# Side-chain swaps at a minibinder interface with MraZ

A protein surface rich in charged side chains and exposed backbone is hard to bind, because every polar group that a partner buries gives up water and needs something in its place. The site studied here, on the transcriptional regulator MraZ from Bordetella bronchiseptica, posed this problem for an 84-residue helical minibinder. All structures and binding outcomes described were computed, and none was measured in an assay.

Target sequence: MFQGSSALTLDAKGRISIPTRHRDALMDRAEGRLTLTRHPDGCLLVYPRPEWEEKRAQIAAFPMSARALQRLLLGNAQDVDIDGSGRVLIAPELRNASGMTRDVMLLGMGAHFELWDAASLARREAEDLAQGMPDVLNQFSF

Starting binder: GLRAAYERYRRVLAQYEREPSEALDFELGLARSALEDAIEARADRAPGSEEAREARRALRRINRNKNFPRSFREMLDLGRRLLQ

Here is the predicted structure of the unmutated complex.
């Protein structure tokens, strides 16, 4: 179960350092194996590989009406390993597609993460708060 | 150079081992990258030599070692040996 946010920095080679607090769980669940892909919101999805394999099966079964989403998710999927320093390379095409240059945010989202350009996330959050609350709040109490 | 990169890595690793933090996760990554670059630069000055090939092989092995504390120490040991 991953939650919370971490402000991270891409190094000159396009790598992020996975926060130490996540490393034990990622080694236990996935042996440090991850899969990255694009999210329709403009961030990257970061899955422990076993979680991705389960999700991939669901995506492969999408109907033809969802083929564009299937193409986005499967066609951009890249397997990557956490290296001996705890770093993960984010391929240039994935960085370009998500607008990442230097400052990024890693968000725990339960069984996986989202990785965002930090400025892009801030703008998205401001836009979301300005647009009114989703219907789920009719059923959820703080 | 190699000595400066090694000394930076050694210092940051000691700080990280004492009290890990997300800031030190990043700083250790930077220091390690600088040390890796310095090792590669030394290897580039003697291309094709057995010493260059061995250094590059060690870098690949150390970077595939997902026992993070051991990998950190192996990188430190490699830097120290190359300075001797």
């Amino acid at each position: 179960m991953f939650q919370g946010s971490s402000a991270l920095t891409l190094d000159a080679k396009g790598r992020i350092s996975i926060p130490t607090r996540h490393r034990d769980a990622l080694m236990d669940r996935a042996e440090g194996r991850l899969t990255l892909t694009r999210h329709p919101d403009g961030c990257l999805l970061v899955y422990p590989r076993p979680e991705w394999e389960e999700k991939r099966a669901q995506i492969a079964a999408f109907p033809m009406s969802a083929r564009a989403l299937q193409r986005l998710l499967l066609g951009n999927a890249q397997d990557v390993d956490i290296d001996g320093s705890g770093r993960v390379l984010i391929a240039p095409e994935l960085r370009n597609a998500s607008g990442m240059t230097r400052d990024v945010m890693l968000l725990g989202m339960g069984a996986h993460f989202e990785l965002w350009d930090a400025a892009s996330l801030a703008r998205r959050e401001a836009e979301d708060l300005a647009q009114g609350m989703p219907d789920v709040l009719n059923q959820f109490s703080f | 150079g190699l000595r400066a990169a090694y000394e930076r890595y050694r210092r940051v690793l000691a700080q990280y081992e004492r009290e890990p933090s997300e800031a030190l996760d990043f700083e250790l990554g930077l220091a390690r990258s600088a040390l890796e670059d310095a090792i590669e630069a030394r290897a580039d000055r003697a291309p094709g030599s057995e010493e260059a090939r061995e250094a590059r092989r060690a870098l690949r092995r150390i970077n595939r070692n997902k026992n993070f504390p051991r990998s950190f120490r192996e990188m430190l040991d490699l830097g120290r040996r190359l300075l001797q």

In the starting model, binder helix 2 lay across the target strands bearing Thr9, Arg15, Ser17 and Arg87, while helices 3 and 4 met the target loop around Gly84. A script chose the swaps, which always refer to binder positions. Each mutant was built on and compared with the template, meaning the best design at that point.

## Helix 2 and the polar face of the target

E36D+D37N brought a steep predicted decline in affinity from the starting template. Binder Glu36 had formed salt bridges with target Arg15 and Arg87, and binder Asp37 with target Lys13. The mutant could not be placed reliably on the target. Shortening one acid and neutralizing the other plausibly undid this charge pairing.

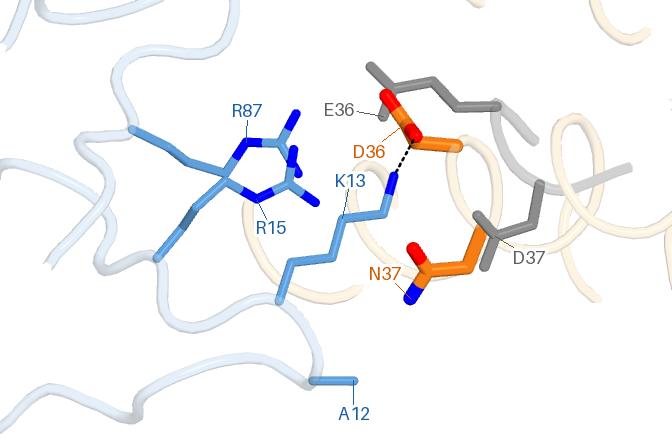
E36D+D37N beside target Lys13, Arg15 and Arg87, with old side chains in gray, new ones in orange and target residues in blue. Each close-up shows one of several predicted models, with close polar atoms joined by dashes; some don't hold up in repeat predictions, and the text doesn't count them.

The predicted interface of D25L+N63E was far worse than the template's. Binder Asp25 had hydrogen-bonded to target Thr20 and paired with target Arg23, which a leucine side chain cannot do. Binder Asn63 had shared a backbone hydrogen bond with target Gly84. No dependable complex emerged, and the effects of the swaps could not be separated.

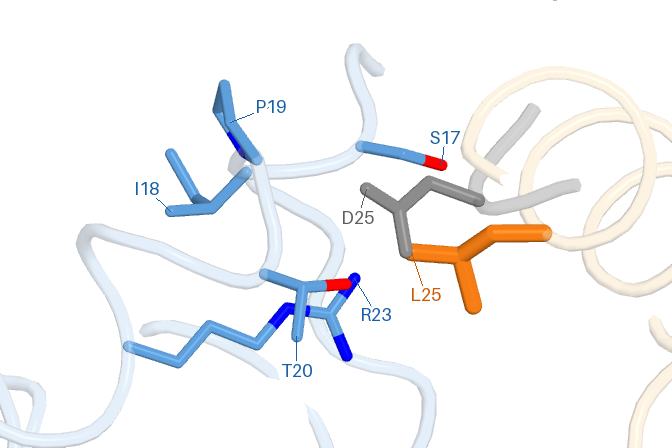
D25L with target Ser17, Pro19, Thr20 and Arg23.

Given F26W+G29S+I62L+F68Y, modelled binding dropped. Binder Trp26 extended from target Thr9 to Leu10 and Asp11, binder Ser29 leaned on target Arg87, and position 62 stayed marginal. Binder Tyr68 gained a hydrogen bond to the target Asp83 backbone but lost the phenylalanine's contact with target Ile82. A hydroxyl may have suited that partly nonpolar spot poorly, although no swap was isolated.

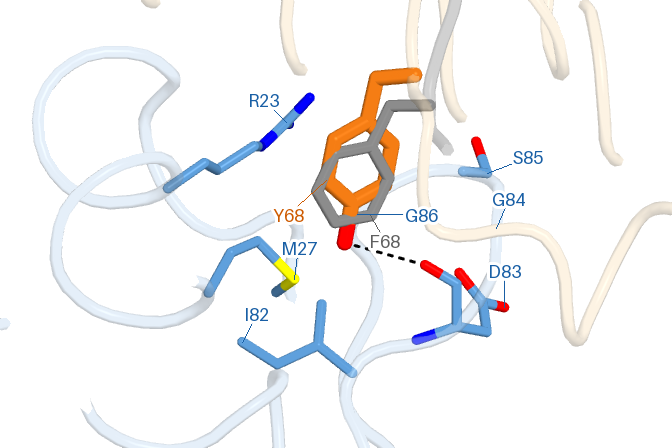
F68Y amid target Arg23, Met27 and residues Ile82 to Gly86.

When F26N was introduced, predicted binding improved. Binder Phe26 had merely rested on target Thr9, whereas Asn26 hydrogen-bonded to its backbone and side chain and lay against target Leu8. Binder Leu30 and Ser33 also engaged target Asp11, though binder Lys66 lost target Asp81. An amide, able to donate and accept hydrogen bonds, apparently matched this exposed strand better than a ring. This mutant became the template.

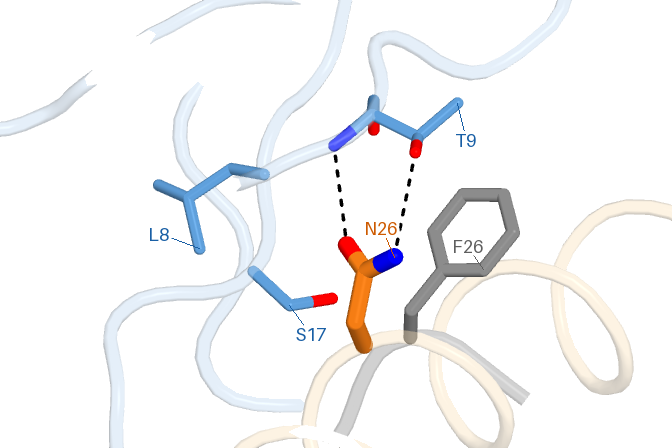
F26N next to target Leu8, Thr9 and Ser17.

In silico, V12L+D25E left affinity about the same, and the template was retained. Binder position 12 made no lasting target contact with either side chain. Binder Glu25 reproduced the aspartate's interactions with target Pro19, Thr20 and Arg23, which may explain the tolerance, although binder Tyr16 lost its bond to target Thr20 and binder Glu22 left target Pro19.

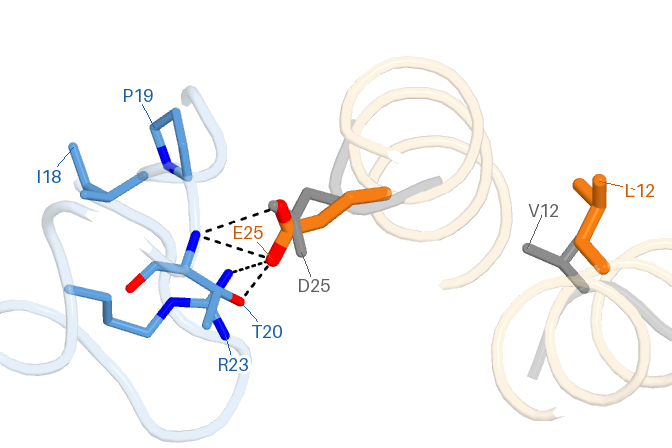
V12L+D25E, shown with target Pro19, Thr20 and Arg23.

## Around target Arg15, Arg87 and the Gly84 loop

For R10E+Y16A+R32Y+E36N, the affinity prediction was a decline. Binder Tyr32 removed a like charge near target Arg87 and lay against that residue, but binder Asn36 gave up the salt bridges to target Arg15 and Arg87. Binder Ala16 could not bond to target Thr20, and position 10 remained outside the interface. The lost polar pairings probably outweighed any benefit of the ring.

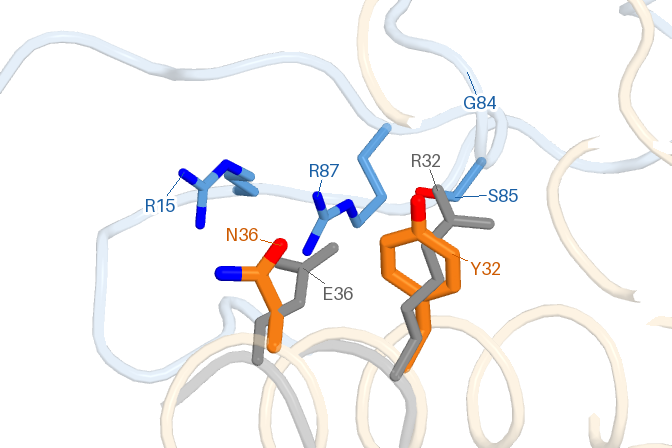
R32Y+E36N near target Arg15, Ser85 and Arg87.

The interface computed for L30I+N63D was much poorer than the template's. Binder Ile30 still touched target Thr9 and Asp11. Binder Asp63 kept the backbone bond to target Gly84, but lost the hydrogen bond that Asn63 made to target Arg87 in this template. It also put negative charge near target Asp83, suggesting repulsion as part of the cause.

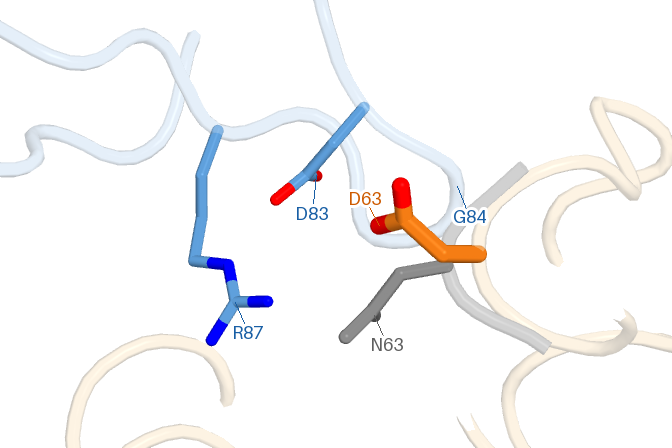
N63D with target Asp83, Gly84 and Arg87.

With N26E+L30I+S33L+E36N, expected binding fell sharply, and no credible bound arrangement was found. The swaps replaced the binder amide that bonded to target Thr9, the hydroxyl that bonded to target Asp11, Arg15 and Arg87, and the acid that paired with those arginines. Helix 2 had presumably lost too much of its polar complementarity at once.

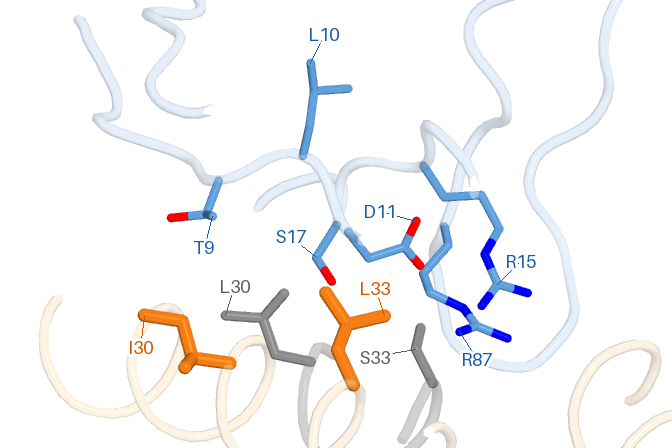
L30I+S33L facing target Thr9, Asp11, Arg15 and Arg87.

When N63D alone was placed in the template, predicted binding weakened. Binder Asp63 retained the backbone bond to target Gly84 and this time formed a salt bridge with target Arg87, yet it pressed against target Asp83. Repulsion between the acids seemed to outweigh the new pairing. The loss was smaller than with L30I+N63D, implying that Ile30 had added a cost that its own contacts did not explain.

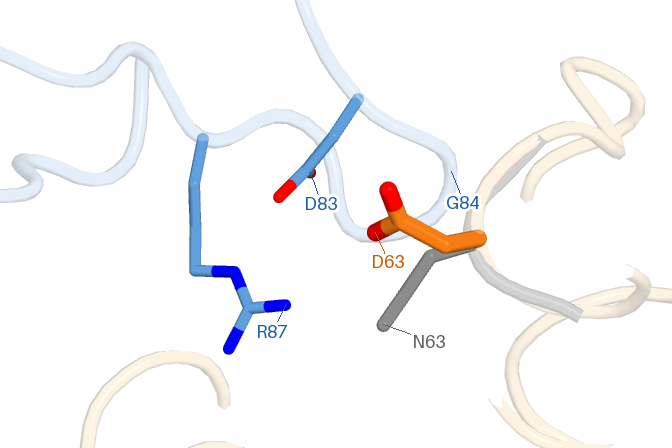
N63D alongside target Asp83, Gly84 and Arg87.

In silico, Y16T+E36D+D37V+F68T lowered affinity greatly, leaving the binder's position uncertain. In the template, binder Phe68 had nestled among target Arg23, Met27, Ile82 and Gly84 to Gly86, a space that threonine was probably too small to fill. The binder's partners for target Thr20, Lys13, Arg15 and Arg87 changed as well, so no single swap could be blamed.

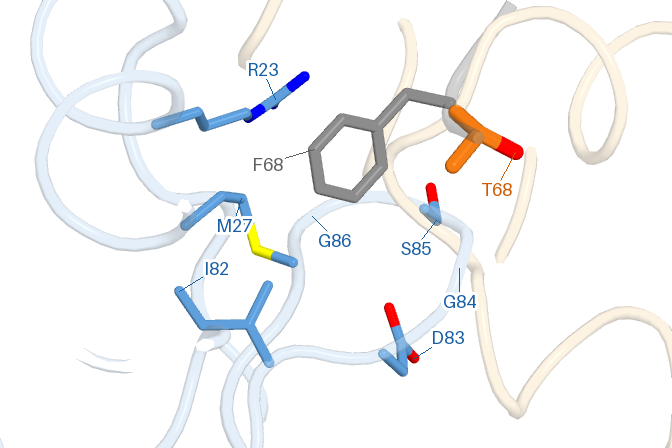
F68T, laid onto the template's pose, with target Arg23, Met27 and Ile82 to Gly86.

## The Thr9 strand and the surface around target Arg23

The affinity predicted for D25N+L30Y fell below the template's. Binder Asn25 exchanged the salt bridge with target Arg23 for a hydrogen bond, and bonded to the target Ile18 backbone instead of Thr20. Binder Glu22 shifted from target Ser6 to Thr20, while binder Tyr30 touched the same residues as leucine had. Losing the charge at position 25 was a plausible, unproven cause.

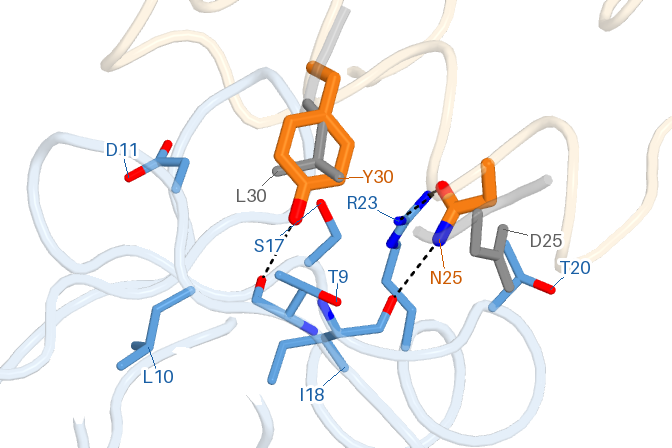
D25N+L30Y with target Thr9, Asp11, Ile18, Thr20 and Arg23.

The modelled interface of D37L+N63S+F68N+S71N was far inferior to the template's, and no trustworthy complex was obtained. The binder lost the acid facing target Lys13, the ring beside target Met27 and Ile82, and the serine that bonded to the target Gly84 backbone. Any of these losses could have contributed.

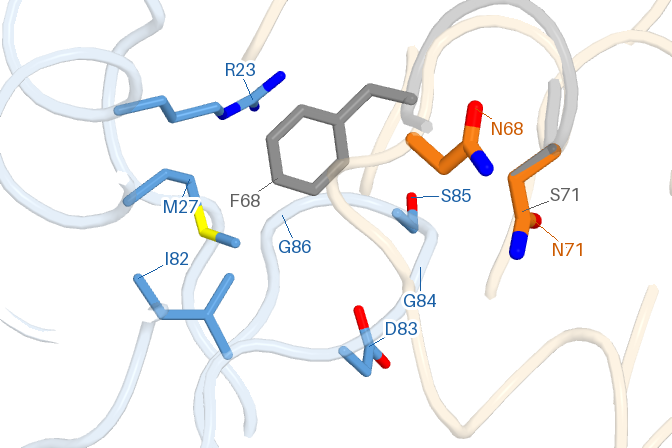
F68N+S71N, overlaid on the template's pose, near target Arg23, Met27, Ile82 and Gly84.

Given L30D+F72V, computed binding decreased. Binder Asp30 only grazed target Thr9 and Asp11, against which leucine had rested, and binder Val72 no longer reached target Ser85. Binder Asn26 also lost its bond to the target Thr9 side chain. A restored salt bridge from binder Lys66 to target Asp81 apparently did not offset the looser packing.

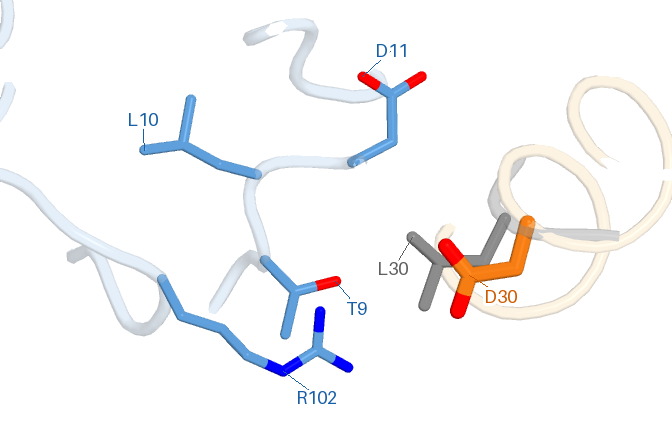
L30D beside target Thr9, Leu10 and Asp11.

When F68L was introduced, predicted binding was severely weakened. Binder Leu68 still touched target Arg23, Gly84 and Ser85, but no longer reached Met27, Ile82 or Gly86. This single swap indicated that hydrophobicity alone was insufficient here. The broad, flat ring was probably needed to span the space between the target's helix and loop.

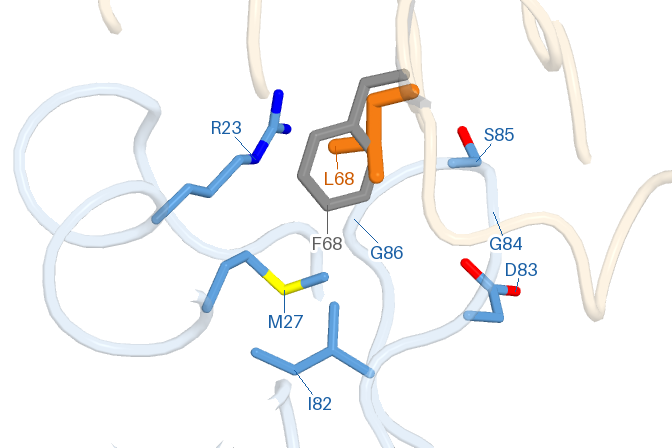
F68L among target Arg23, Met27 and Ile82 to Gly86.

In silico, D25E+F72Y reduced affinity. Binder Tyr72 traded packing against target Ser85 for a hydrogen bond to target Arg23. Binder Glu25 kept the aspartate's contacts, with the same losses at binder Tyr16 and Glu22 seen in V12L+D25E. Because that earlier mutant had held level, the tyrosine was the likelier cause, though it was not tested alone.

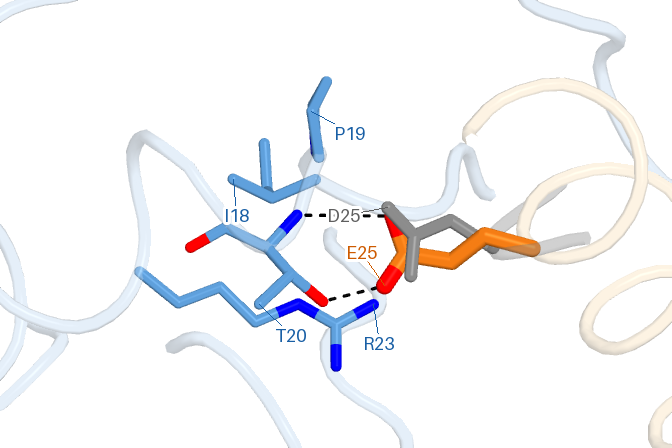
D25E with target Ile18, Pro19, Thr20 and Arg23.

## Helix 2 from target Arg21 to Arg87

For E22D+S33E, the affinity prediction was an improvement, and both swaps entered the template. The shorter binder Asp22 kept the hydrogen bond to target Ser6 and the salt bridge with target Arg21. Binder Glu33 paired with target Lys13 and Arg15 and bonded to the backbone of target Ala12 and Lys13. These gains may have outweighed its closeness to target Asp11, but neither swap could be credited separately.

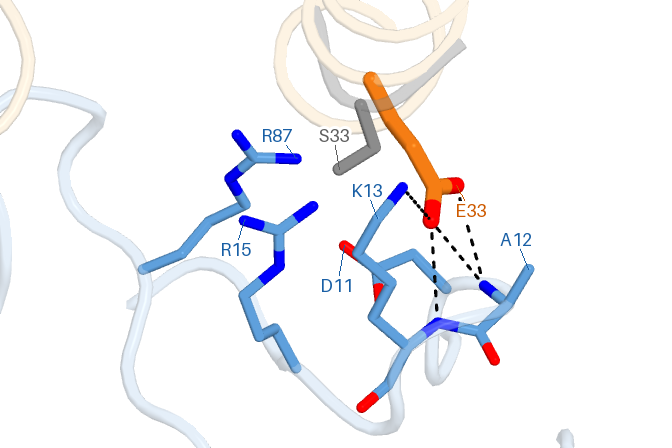
S33E with target Asp11, Ala12, Lys13 and Arg15.

The predicted interface of L24I+R32F+E33S+P69A was better than the template's, so this mutant took its place. Binder Phe32 lay against target Ser85 and Arg87, where arginine had brought like charges together. The restored binder Ser33 gave up glutamate's salt bridges but bonded to target Asp11 and Arg87. Binder Ile24 and Ala69 had no persistent contacts, and binder Asp25 lost its pairing with target Arg23. Replacing repulsion with aromatic packing was a reasonable explanation, although R32F was never isolated.

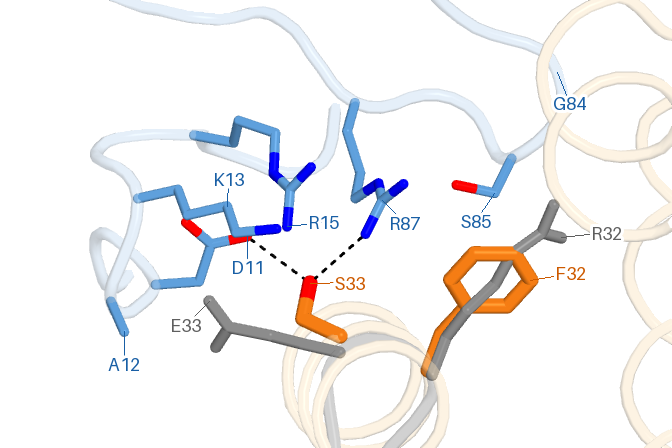
R32F+E33S near target Asp11, Arg15, Ser85 and Arg87.

With D25E+L30I+S71V+F72M, expected binding dropped steeply. Binder Val71 lacked the hydroxyl that had bonded to the target Gly84 backbone, while the other swapped positions kept their partners. Elsewhere, binder Phe68 lost target Met27 and binder Asp22 lost its bond to target Ser6. Several modest disturbances may have added up.

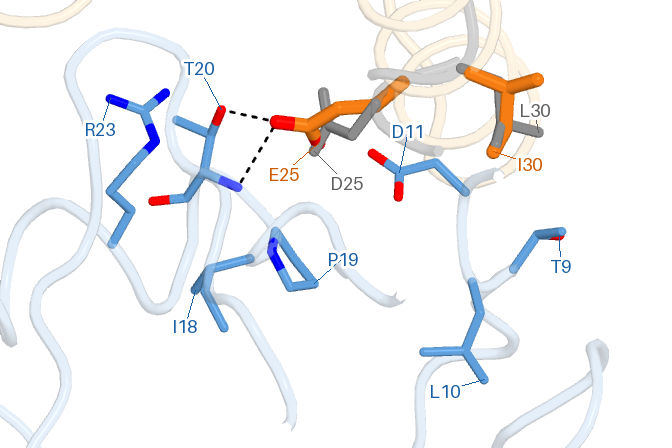
D25E+L30I with target Thr9, Asp11, Pro19 and Thr20.

When D25E alone was introduced, predicted binding weakened. Binder Glu25 kept the hydrogen bonds to target Thr20 but left target Pro19, and binder Asp22 lost its bond to target Ser6 and its packing against target Arg21. The extra methylene, tolerated alongside V12L in an earlier template, seemed to fit less well among these neighbors.

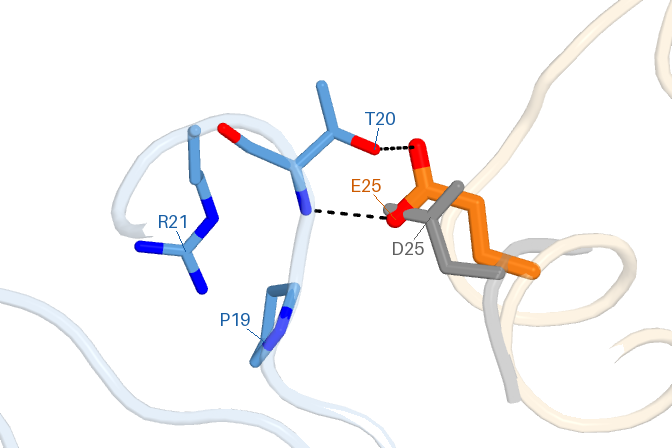
D25E beside target Pro19, Thr20 and Arg21.

## The whole interface

The best design carried E22D+L24I+F26N+R32F+P69A, with position 33 back at its original serine. It was predicted to bind far better than the starting binder, and its interface was modelled with confidence.

Best binder: GLRAAYERYRRVLAQYEREPSDAIDNELGLAFSALEDAIEARADRAPGSEEAREARRALRRINRNKNFARSFREMLDLGRRLLQ

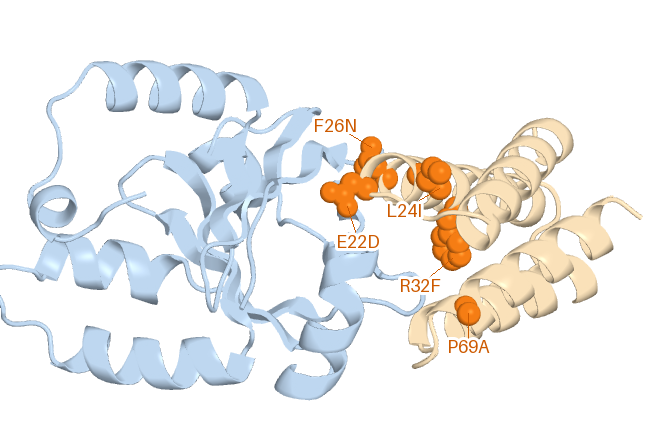
The whole final complex, with the target in pale blue, the binder in pale orange and side chains that differ from the start as orange spheres.

The predictions favored a binder whose helix 2 matched the target's polar groups closely. That meant short acids at binder positions 22 and 25, facing target Arg21 and Thr20 respectively, and asparagine at 26 for the target Thr9 strand. Binder Glu36 paired with target Arg15 and Arg87, and binder Asp37 and Glu40 with target Lys13. Leucine at 30 and phenylalanine at 32 supplied packing, the latter supported only in combination with other swaps. Both serine and glutamate at 33 appeared in improved mutants.

At the target Gly84 loop, the predictions most clearly favored binder Phe68, together with neutral Asn63 and, on less direct evidence, Ser71 and Phe72. Single swaps argued against leucine at 68, aspartate at 63 next to target Asp83, and a longer acid at 25 in the best design. Combined swaps suggested also avoiding isoleucine at 30, loss of the charge at 25, and shortening or neutralizing the acids that faced the target's basic patch.